# Reading an antibody interface with SBT3.1

The target is the inhibitor I9 domain of the *Arabidopsis thaliana* subtilisin-like protease SBT3.1.

Target sequence (residues written without a prefix): VYIFYLGERKHDDPNLVTQSHLEILKSVLGSEEATNKSMVYSYHHGFSGFAAKLKPAEAEKLKKHPEVIILLENRK

Starting antibody Fv (heavy chain H: and light chain L:, each numbered sequentially): VH: QVQLVQSGAEVKKPGASVKVSCKAFGYTFNILEFHWVRQAPGQGLEWVGWIVEFTGKTRYAQKFQGRVTMTRDTSISTAYMELSRLRSDDTAVYYCARTSEYNPDALGSWGQGTMVTVSS VL: DIQMTQSPSSVSASVGDRVTIACQASQYIYNFLNWYQQRPGKAPQLLIYAASNLQSGVPSRFSGSGSGTDFTLTINSLQPEDFATYYCQQSYSSSWTFGGGTKLEIK

Co-folded model of the target and the binder:
């Protein structure tokens, strides 16, 4: 499980914040099915970020995404 | 599990300020919030606010806006809550609490509480 | 701020009873609703998160239901250790709020 920090949230509605996380993850995984299986948690209060089950190659692609500021942690 | 240990009880006069500390032990994920929740004797829980450990960003309940300041020292995993211009109705137990990386919408870890007594 | 209204404020019940506690939000909060138990002299402890999910280590006799504005905590087969005050709390808004609490007394 990899954890990505995306900075400050862009929406007051936590559902919209989570939707934005799913779109970012989908841009690497390619499908809604793979995205839904991969998403573990969406962080949407004090910051924007998410935890996802990813292969190392997918995590490397996601680190390069413009919205991703930091890969914080790889947790198993 | 993270453990939260708070500073000891305080007795203050009206008009003074109090600063309560909350130190996190064990595994901690520093982008998560510390929350502060108070409970007056015989009363319910009242949310005071949160601070993000990593960024220092804060959010305060409207009732406390202008009187509360939350800070942190990331080098020692410690959060602080300072309440100014104390009144007798600020007498309460002040709890710190944290969310987790796997349950970020709920307070899974709580400190033991700090009694703050405000009396003449 | 989103106001959380709990009912009843207190309830008295016997061991083995089924107890139901209600919580109502002043606006739509989806499933961003948590339940906490506070035993006398102790810090609160998380019981239920996201309206219906049991926190690790919480007995299965506890359950949560509801969404939107109306939520329920149910304790099936009440045990002596369930004597406590129960609070609901919303995490939908960036400003969190608690309900007024329900004190459960065991006869």

Every structure and every effect on binding described here comes from computation, not from experiment.

## CDR-H3 beside target Tyr41

Problem 1. H:Pro104, in CDR-H3, rests against target Tyr41 and Tyr43. What does the swap H:P104Q do?

Solution. It brings a large predicted gain and becomes the current lead. Glutamine keeps both tyrosine contacts, reaches His45, and hydrogen-bonds to the backbone of His44 and His45. Its own backbone now bonds to Tyr41. Proline has no backbone NH to donate, which may explain part of the gain.

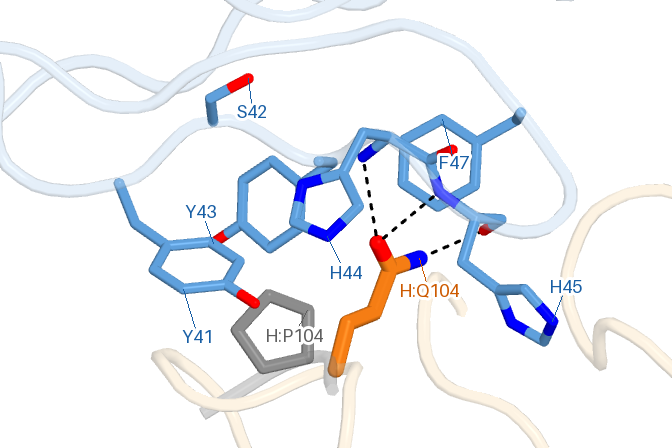
H:P104Q, with the old side chain gray, the new one orange, and target residues including Tyr41, Tyr43 and His45 blue. These views use one predicted model apiece and draw its polar contacts as dashes; the text follows the consensus of the predictions, so the two can differ.

Problem 2. H:Gln104 now touches Tyr41, Tyr43, His44 and His45. What happens when H:Q104G removes its side chain?

Solution. A predicted loss follows. Glycine keeps the backbone bond to Tyr41 but none of the packing, suggesting that the side chain contributes too.

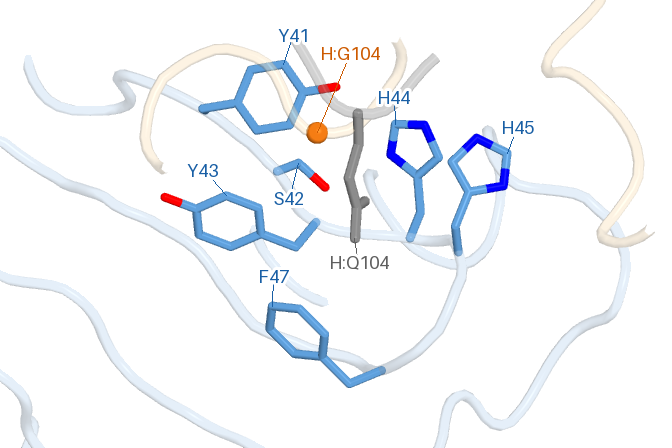
H:Q104G beside target Tyr41, Tyr43 and His45.

## CDR-L1 at target Pro14

Problem 3. L:Phe32 lies against Pro14, in a target helix. How does L:F32G fare?

Solution. The predicted loss is large. Glycine makes no lasting contact, and the salt bridge between H:Glu101 and target Arg75 also disappears. The ring may help seat the whole antibody.

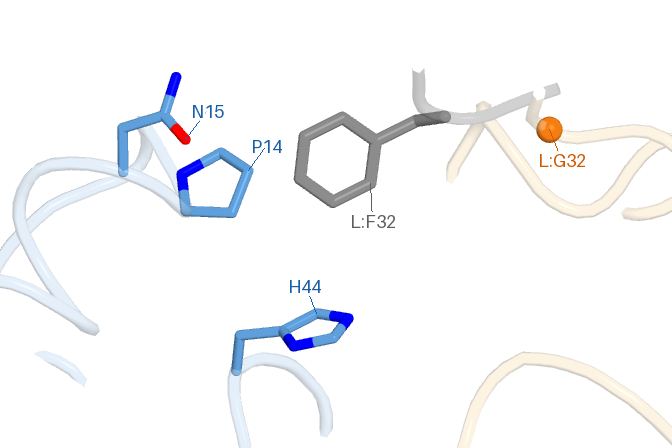
L:F32G near target Pro14, Asn15 and His44.

Problem 4. Take the same ring on Pro14 and add a hydroxyl, L:F32Y. What follows?

Solution. Predicted binding holds level, so the current lead keeps phenylalanine. Tyrosine still covers Pro14 and adds packing and a hydrogen bond with Asn15. The shared ring seems to be what counts.

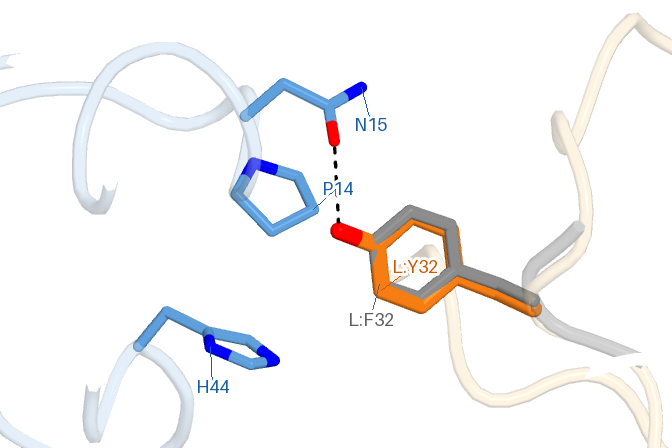
L:F32Y with target Pro14, Asn15 and His44.

## The heavy chain near target Arg75 and Glu8

Problem 5. H:Asn30, in CDR-H1, has no stable partner on the target. Does the negative charge of H:N30D change anything?

Solution. The prediction hardly moves, and asparagine stays. Aspartate only grazes Arg75, probably too loosely for the opposite charges to matter.

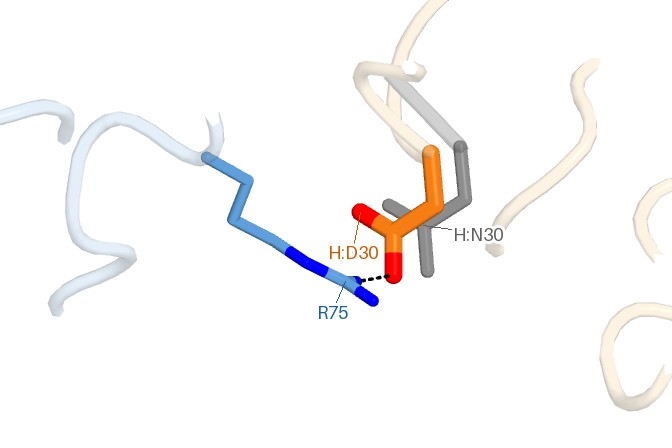
H:N30D and target Arg75.

Problem 6. H:Lys57, in CDR-H2, forms a salt bridge with target Glu8. What comes of H:K57R?

Solution. This trial is a predicted tie, and lysine remains. Arginine makes the same bridge, so the two positive groups appear interchangeable here.

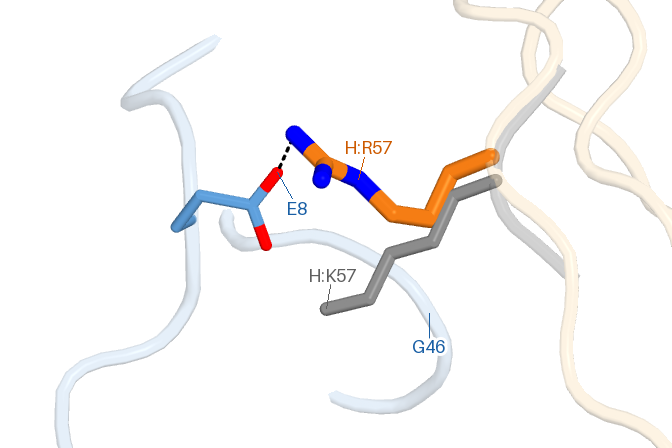
H:K57R near target Glu8 and Gly46.

## CDR-H3 along the target strand

Problem 7. H:Tyr102 leans on the target's strand residues Val40 and Tyr41. What does H:Y102V do?

Solution. The swap gives a predicted loss. Valine gives up Val40 and scarcely reaches Tyr41. Although hydrophobic, it is probably too short to cover the same surface as the ring.

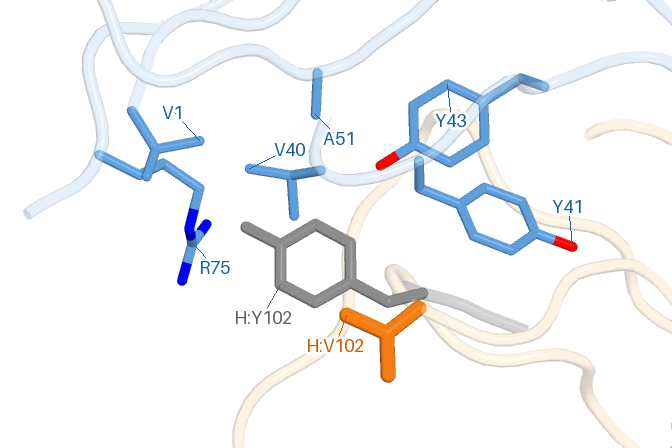
H:Y102V beside target Val40 and Tyr41.

Problem 8. H:Gln104 contacts Tyr41 and Tyr43 and bonds to the backbone of His44 and His45. How does H:Q104T compare?

Solution. It yields a predicted gain, and threonine enters the current lead. The bonds to the histidines' backbone go, but the tyrosine packing and the backbone bond to Tyr41 remain, joined by a side-chain hydrogen bond to Tyr41. Nearby, H:Glu33 regains a bond to the Gly46 backbone. A compact polar residue seems to fit this strand better than a long, flexible one.

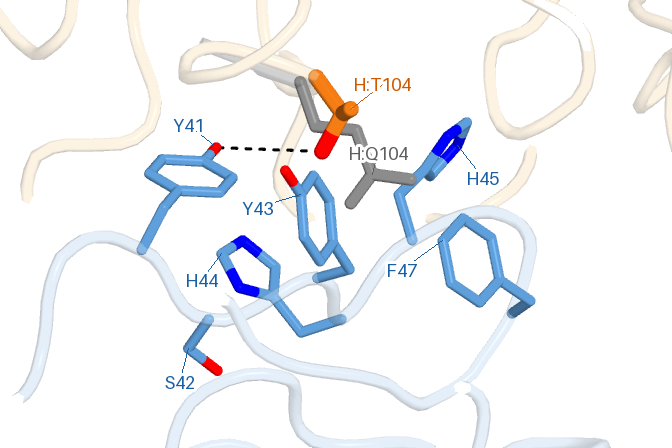
H:Q104T with target Tyr41, Tyr43, His44 and His45.

## CDR-H1 and CDR-H2 across the target's strands and loops

Problem 9. In the current lead, H:Phe29 of CDR-H1 makes no consistent target contact. What is the effect of H:F29L?

Solution. Neither gain nor loss is predicted, so phenylalanine stays. Leucine brushes Ile3, Tyr43 and Glu73, apparently too lightly to count, and a new bond from H:Tyr27 to Glu73 brings no clear benefit.

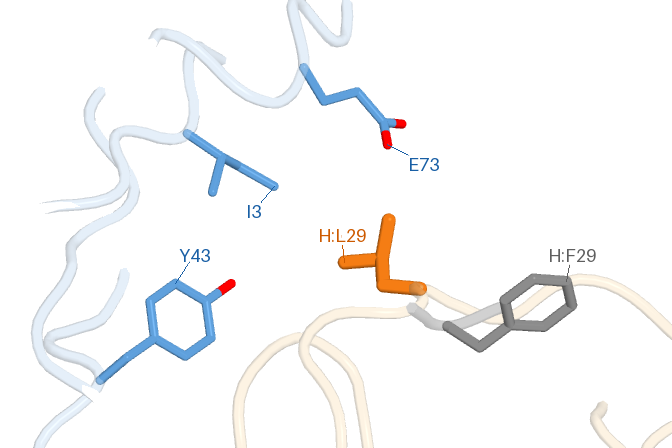
H:F29L near target Ile3, Tyr43 and Glu73.

Problem 10. H:Phe54, in CDR-H2, sits against target Tyr5 and Leu72. What about H:F54V?

Solution. Here the result is a predicted loss. Valine holds neither partner, and neighbouring H:Thr55 also loses Tyr5. Spanning these strand residues likely takes a larger hydrophobic group.

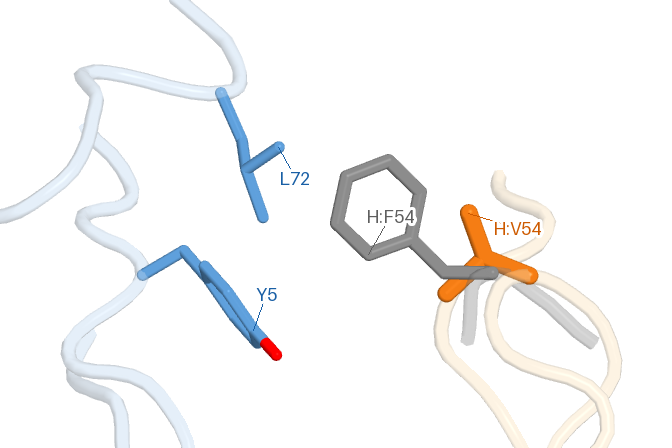
H:F54V with target Tyr5 and Leu72.

Problem 11. H:Ile31, in CDR-H1, nestles among target Tyr43, Phe47 and Leu72. How does this patch respond to H:I31F?

Solution. Predicted binding is about the same, and isoleucine is kept. The ring retains Phe47 and Leu72 while trading Tyr43 for Tyr5, which looks like an even exchange of hydrophobic contact.

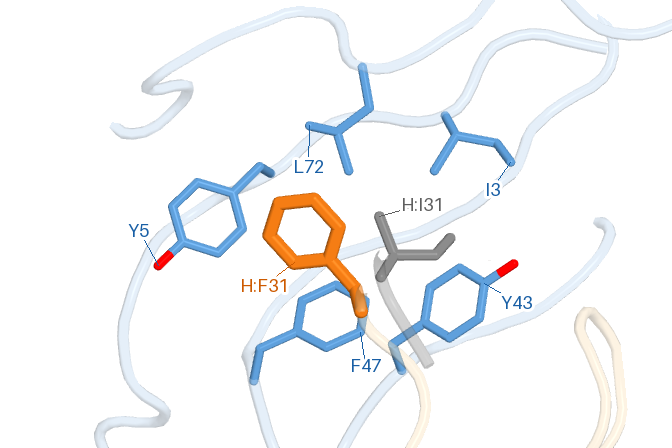
H:I31F among target Tyr5, Tyr43, Phe47 and Leu72.

Problem 12. H:Lys57 only skims target Glu8 in the current lead. What if H:K57N removes its charge?

Solution. Little changes in the prediction, and the swap is set aside. Asparagine makes faint contact with Glu8 and Gly46. Together with the arginine trial, this suggests that the position contributes little.

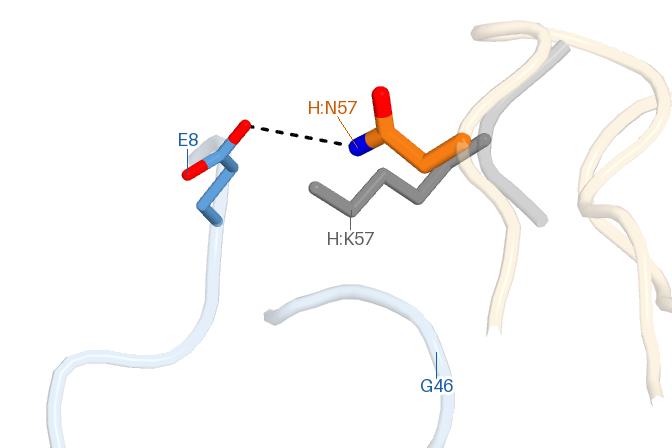
H:K57N beside target Glu8 and Gly46.

Problem 13. H:Tyr27, in CDR-H1, lies along target Arg75 and hydrogen-bonds to it. Where does H:Y27W leave the design?

Solution. It comes out level in predicted binding, so tyrosine stays. Tryptophan keeps the packing without the hydrogen bond. Either that bond is worth little or the broader ring makes up for it.

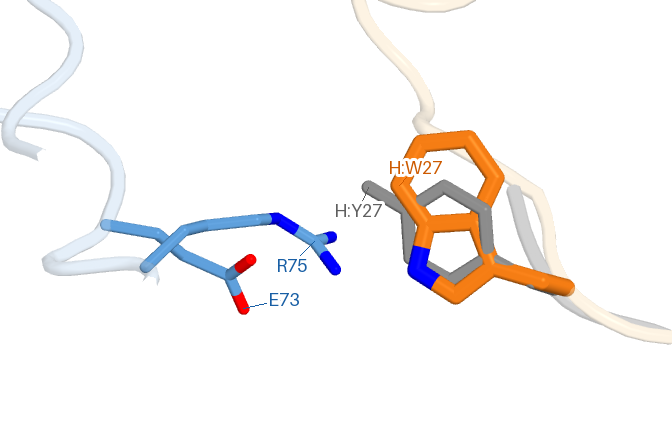
H:Y27W near target Glu73 and Arg75.

## CDR-H1 at the target's His45 loop

Problem 14. H:Glu33 touches target His45 and hydrogen-bonds to it and to the Gly46 backbone. What does the amide of H:E33Q do?

Solution. The predicted effect is neutral, and glutamate is retained. Glutamine still touches His45 and now bonds to its backbone. The charge appears dispensable when hydrogen bonding to this loop survives.

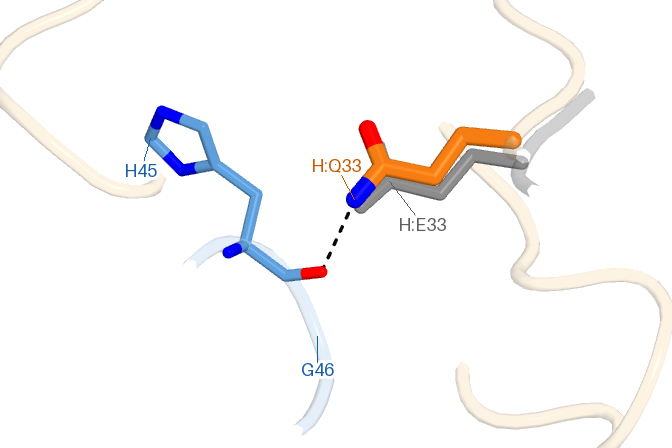
H:E33Q with target His45 and Gly46.

Problem 15. Start again from H:Glu33, bonded to His45 and Gly46. What happens with H:E33F?

Solution. A loss is predicted. Phenylalanine presses against His45, Gly46 and Phe47 but makes no hydrogen bonds, and L:Trp96 loses its bond to His45. Added packing probably cannot repay the loop for its missing polar partners.

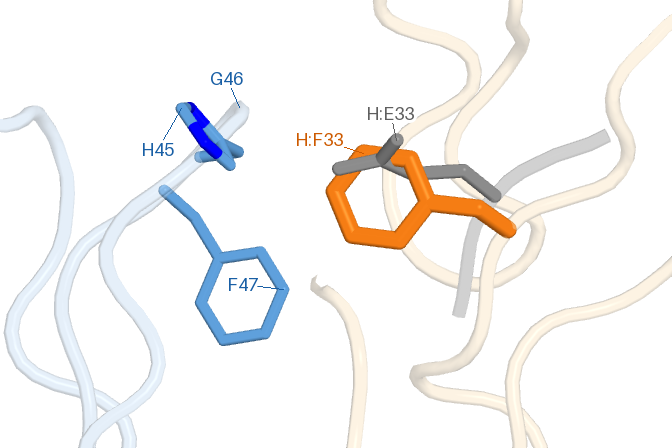
H:E33F against target His45, Gly46 and Phe47.

## CDR-H3 at target Arg75

Problem 16. H:Glu101 lies against target Arg75 in a salt bridge, while its backbone bonds to Tyr43. How does H:E101I fare?

Solution. This swap causes a large predicted loss. Isoleucine keeps the backbone bond and meets Ile3 and Tyr43, but it lets go of Arg75, and H:Glu33 loses His45. The broken charge pair is a likely cause, perhaps compounded by that second disturbance.

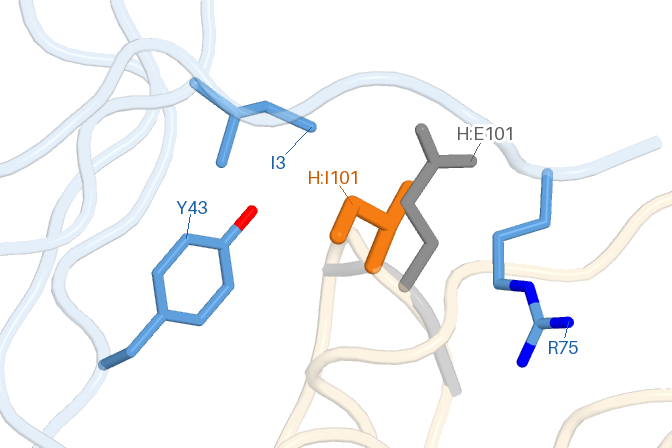
H:E101I among target Ile3, Tyr43 and Arg75.

## The light chain near target Pro14 and Arg9

Problem 17. In the current lead, L:Phe32 contacts both Pro14 and His44 of the target. What does L:F32N do?

Solution. The prediction is a large loss. Asparagine finds no steady partner, and H:Thr104 loses its side-chain bond to Tyr41. With glycine also costly and tyrosine tolerated, this site appears to need a ring's bulk.

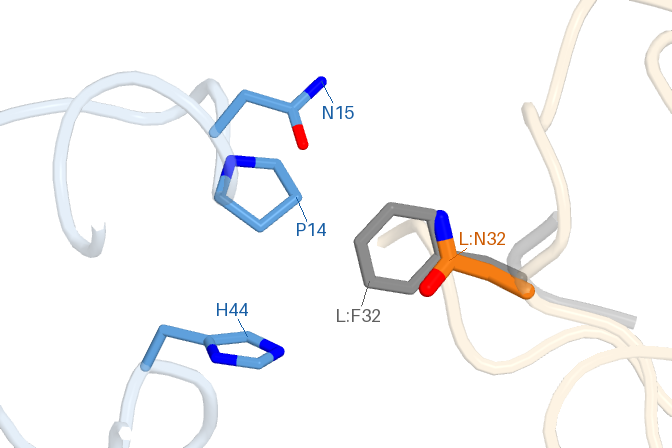
L:F32N beside target Pro14, Asn15 and His44.

Problem 18. L:Ser94, in CDR-L3, is just within reach of target Arg9 and His45. What results from L:S94R?

Solution. Predicted binding is essentially unchanged, and serine stays. Arginine forms a salt bridge with Asp12 but also lies against the positive Arg9, so attraction and repulsion may cancel.

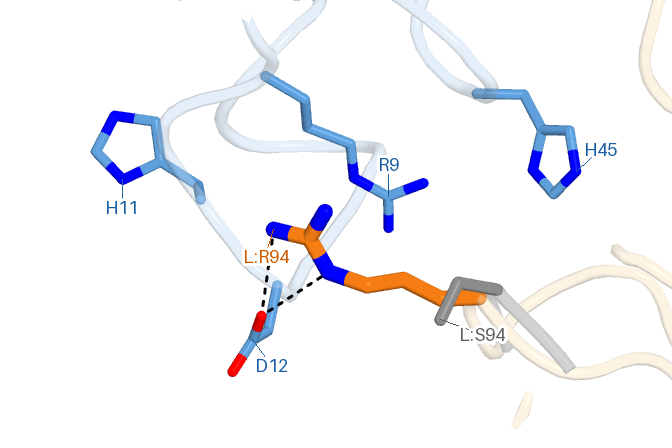
L:S94R near target Arg9, Asp12 and His45.

## The whole interface

The best design comes from trial 8. It differs from the start only by H:P104T, reached by way of glutamine, and shows a large predicted gain over it. Confidence in its modelled interface is moderate.

Final sequence: VH: QVQLVQSGAEVKKPGASVKVSCKAFGYTFNILEFHWVRQAPGQGLEWVGWIVEFTGKTRYAQKFQGRVTMTRDTSISTAYMELSRLRSDDTAVYYCARTSEYNTDALGSWGQGTMVTVSS VL: DIQMTQSPSSVSASVGDRVTIACQASQYIYNFLNWYQQRPGKAPQLLIYAASNLQSGVPSRFSGSGSGTDFTLTINSLQPEDFATYYCQQSYSSSWTFGGGTKLEIK

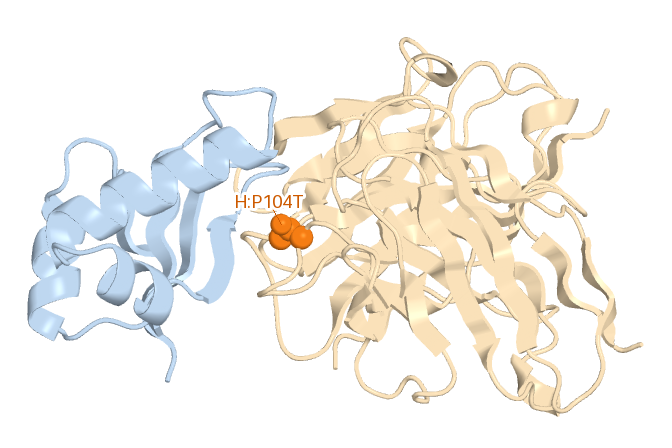
The final complex, with the target pale blue, the binder pale orange and the H:P104T side chain as orange spheres.

What does this target want from a binder? The predictions favor a CDR-H3 that lies closely along target Tyr41 and Tyr43. At H:104 they prefer threonine, which combines packing with backbone and side-chain hydrogen bonds. Beside it they favor a ring at H:102 and an acid at H:101 to pair with target Arg75.

Around that core, they favor aromatic side chains at L:32, over target Pro14, and at H:54, against target Tyr5 and Leu72. The target's His45 loop is best served by a hydrogen-bonding residue at H:33, charged or neutral. Positions H:27, H:29, H:30, H:31, H:57 and L:94 tolerate the swaps tried without a predicted gain, even where new contacts appear.

The predictions argue against proline or glycine at H:104, against shrinking the rings at L:32, H:54 and H:102, and against trading the polar interactions of H:Glu33 or H:Glu101 for hydrophobic packing.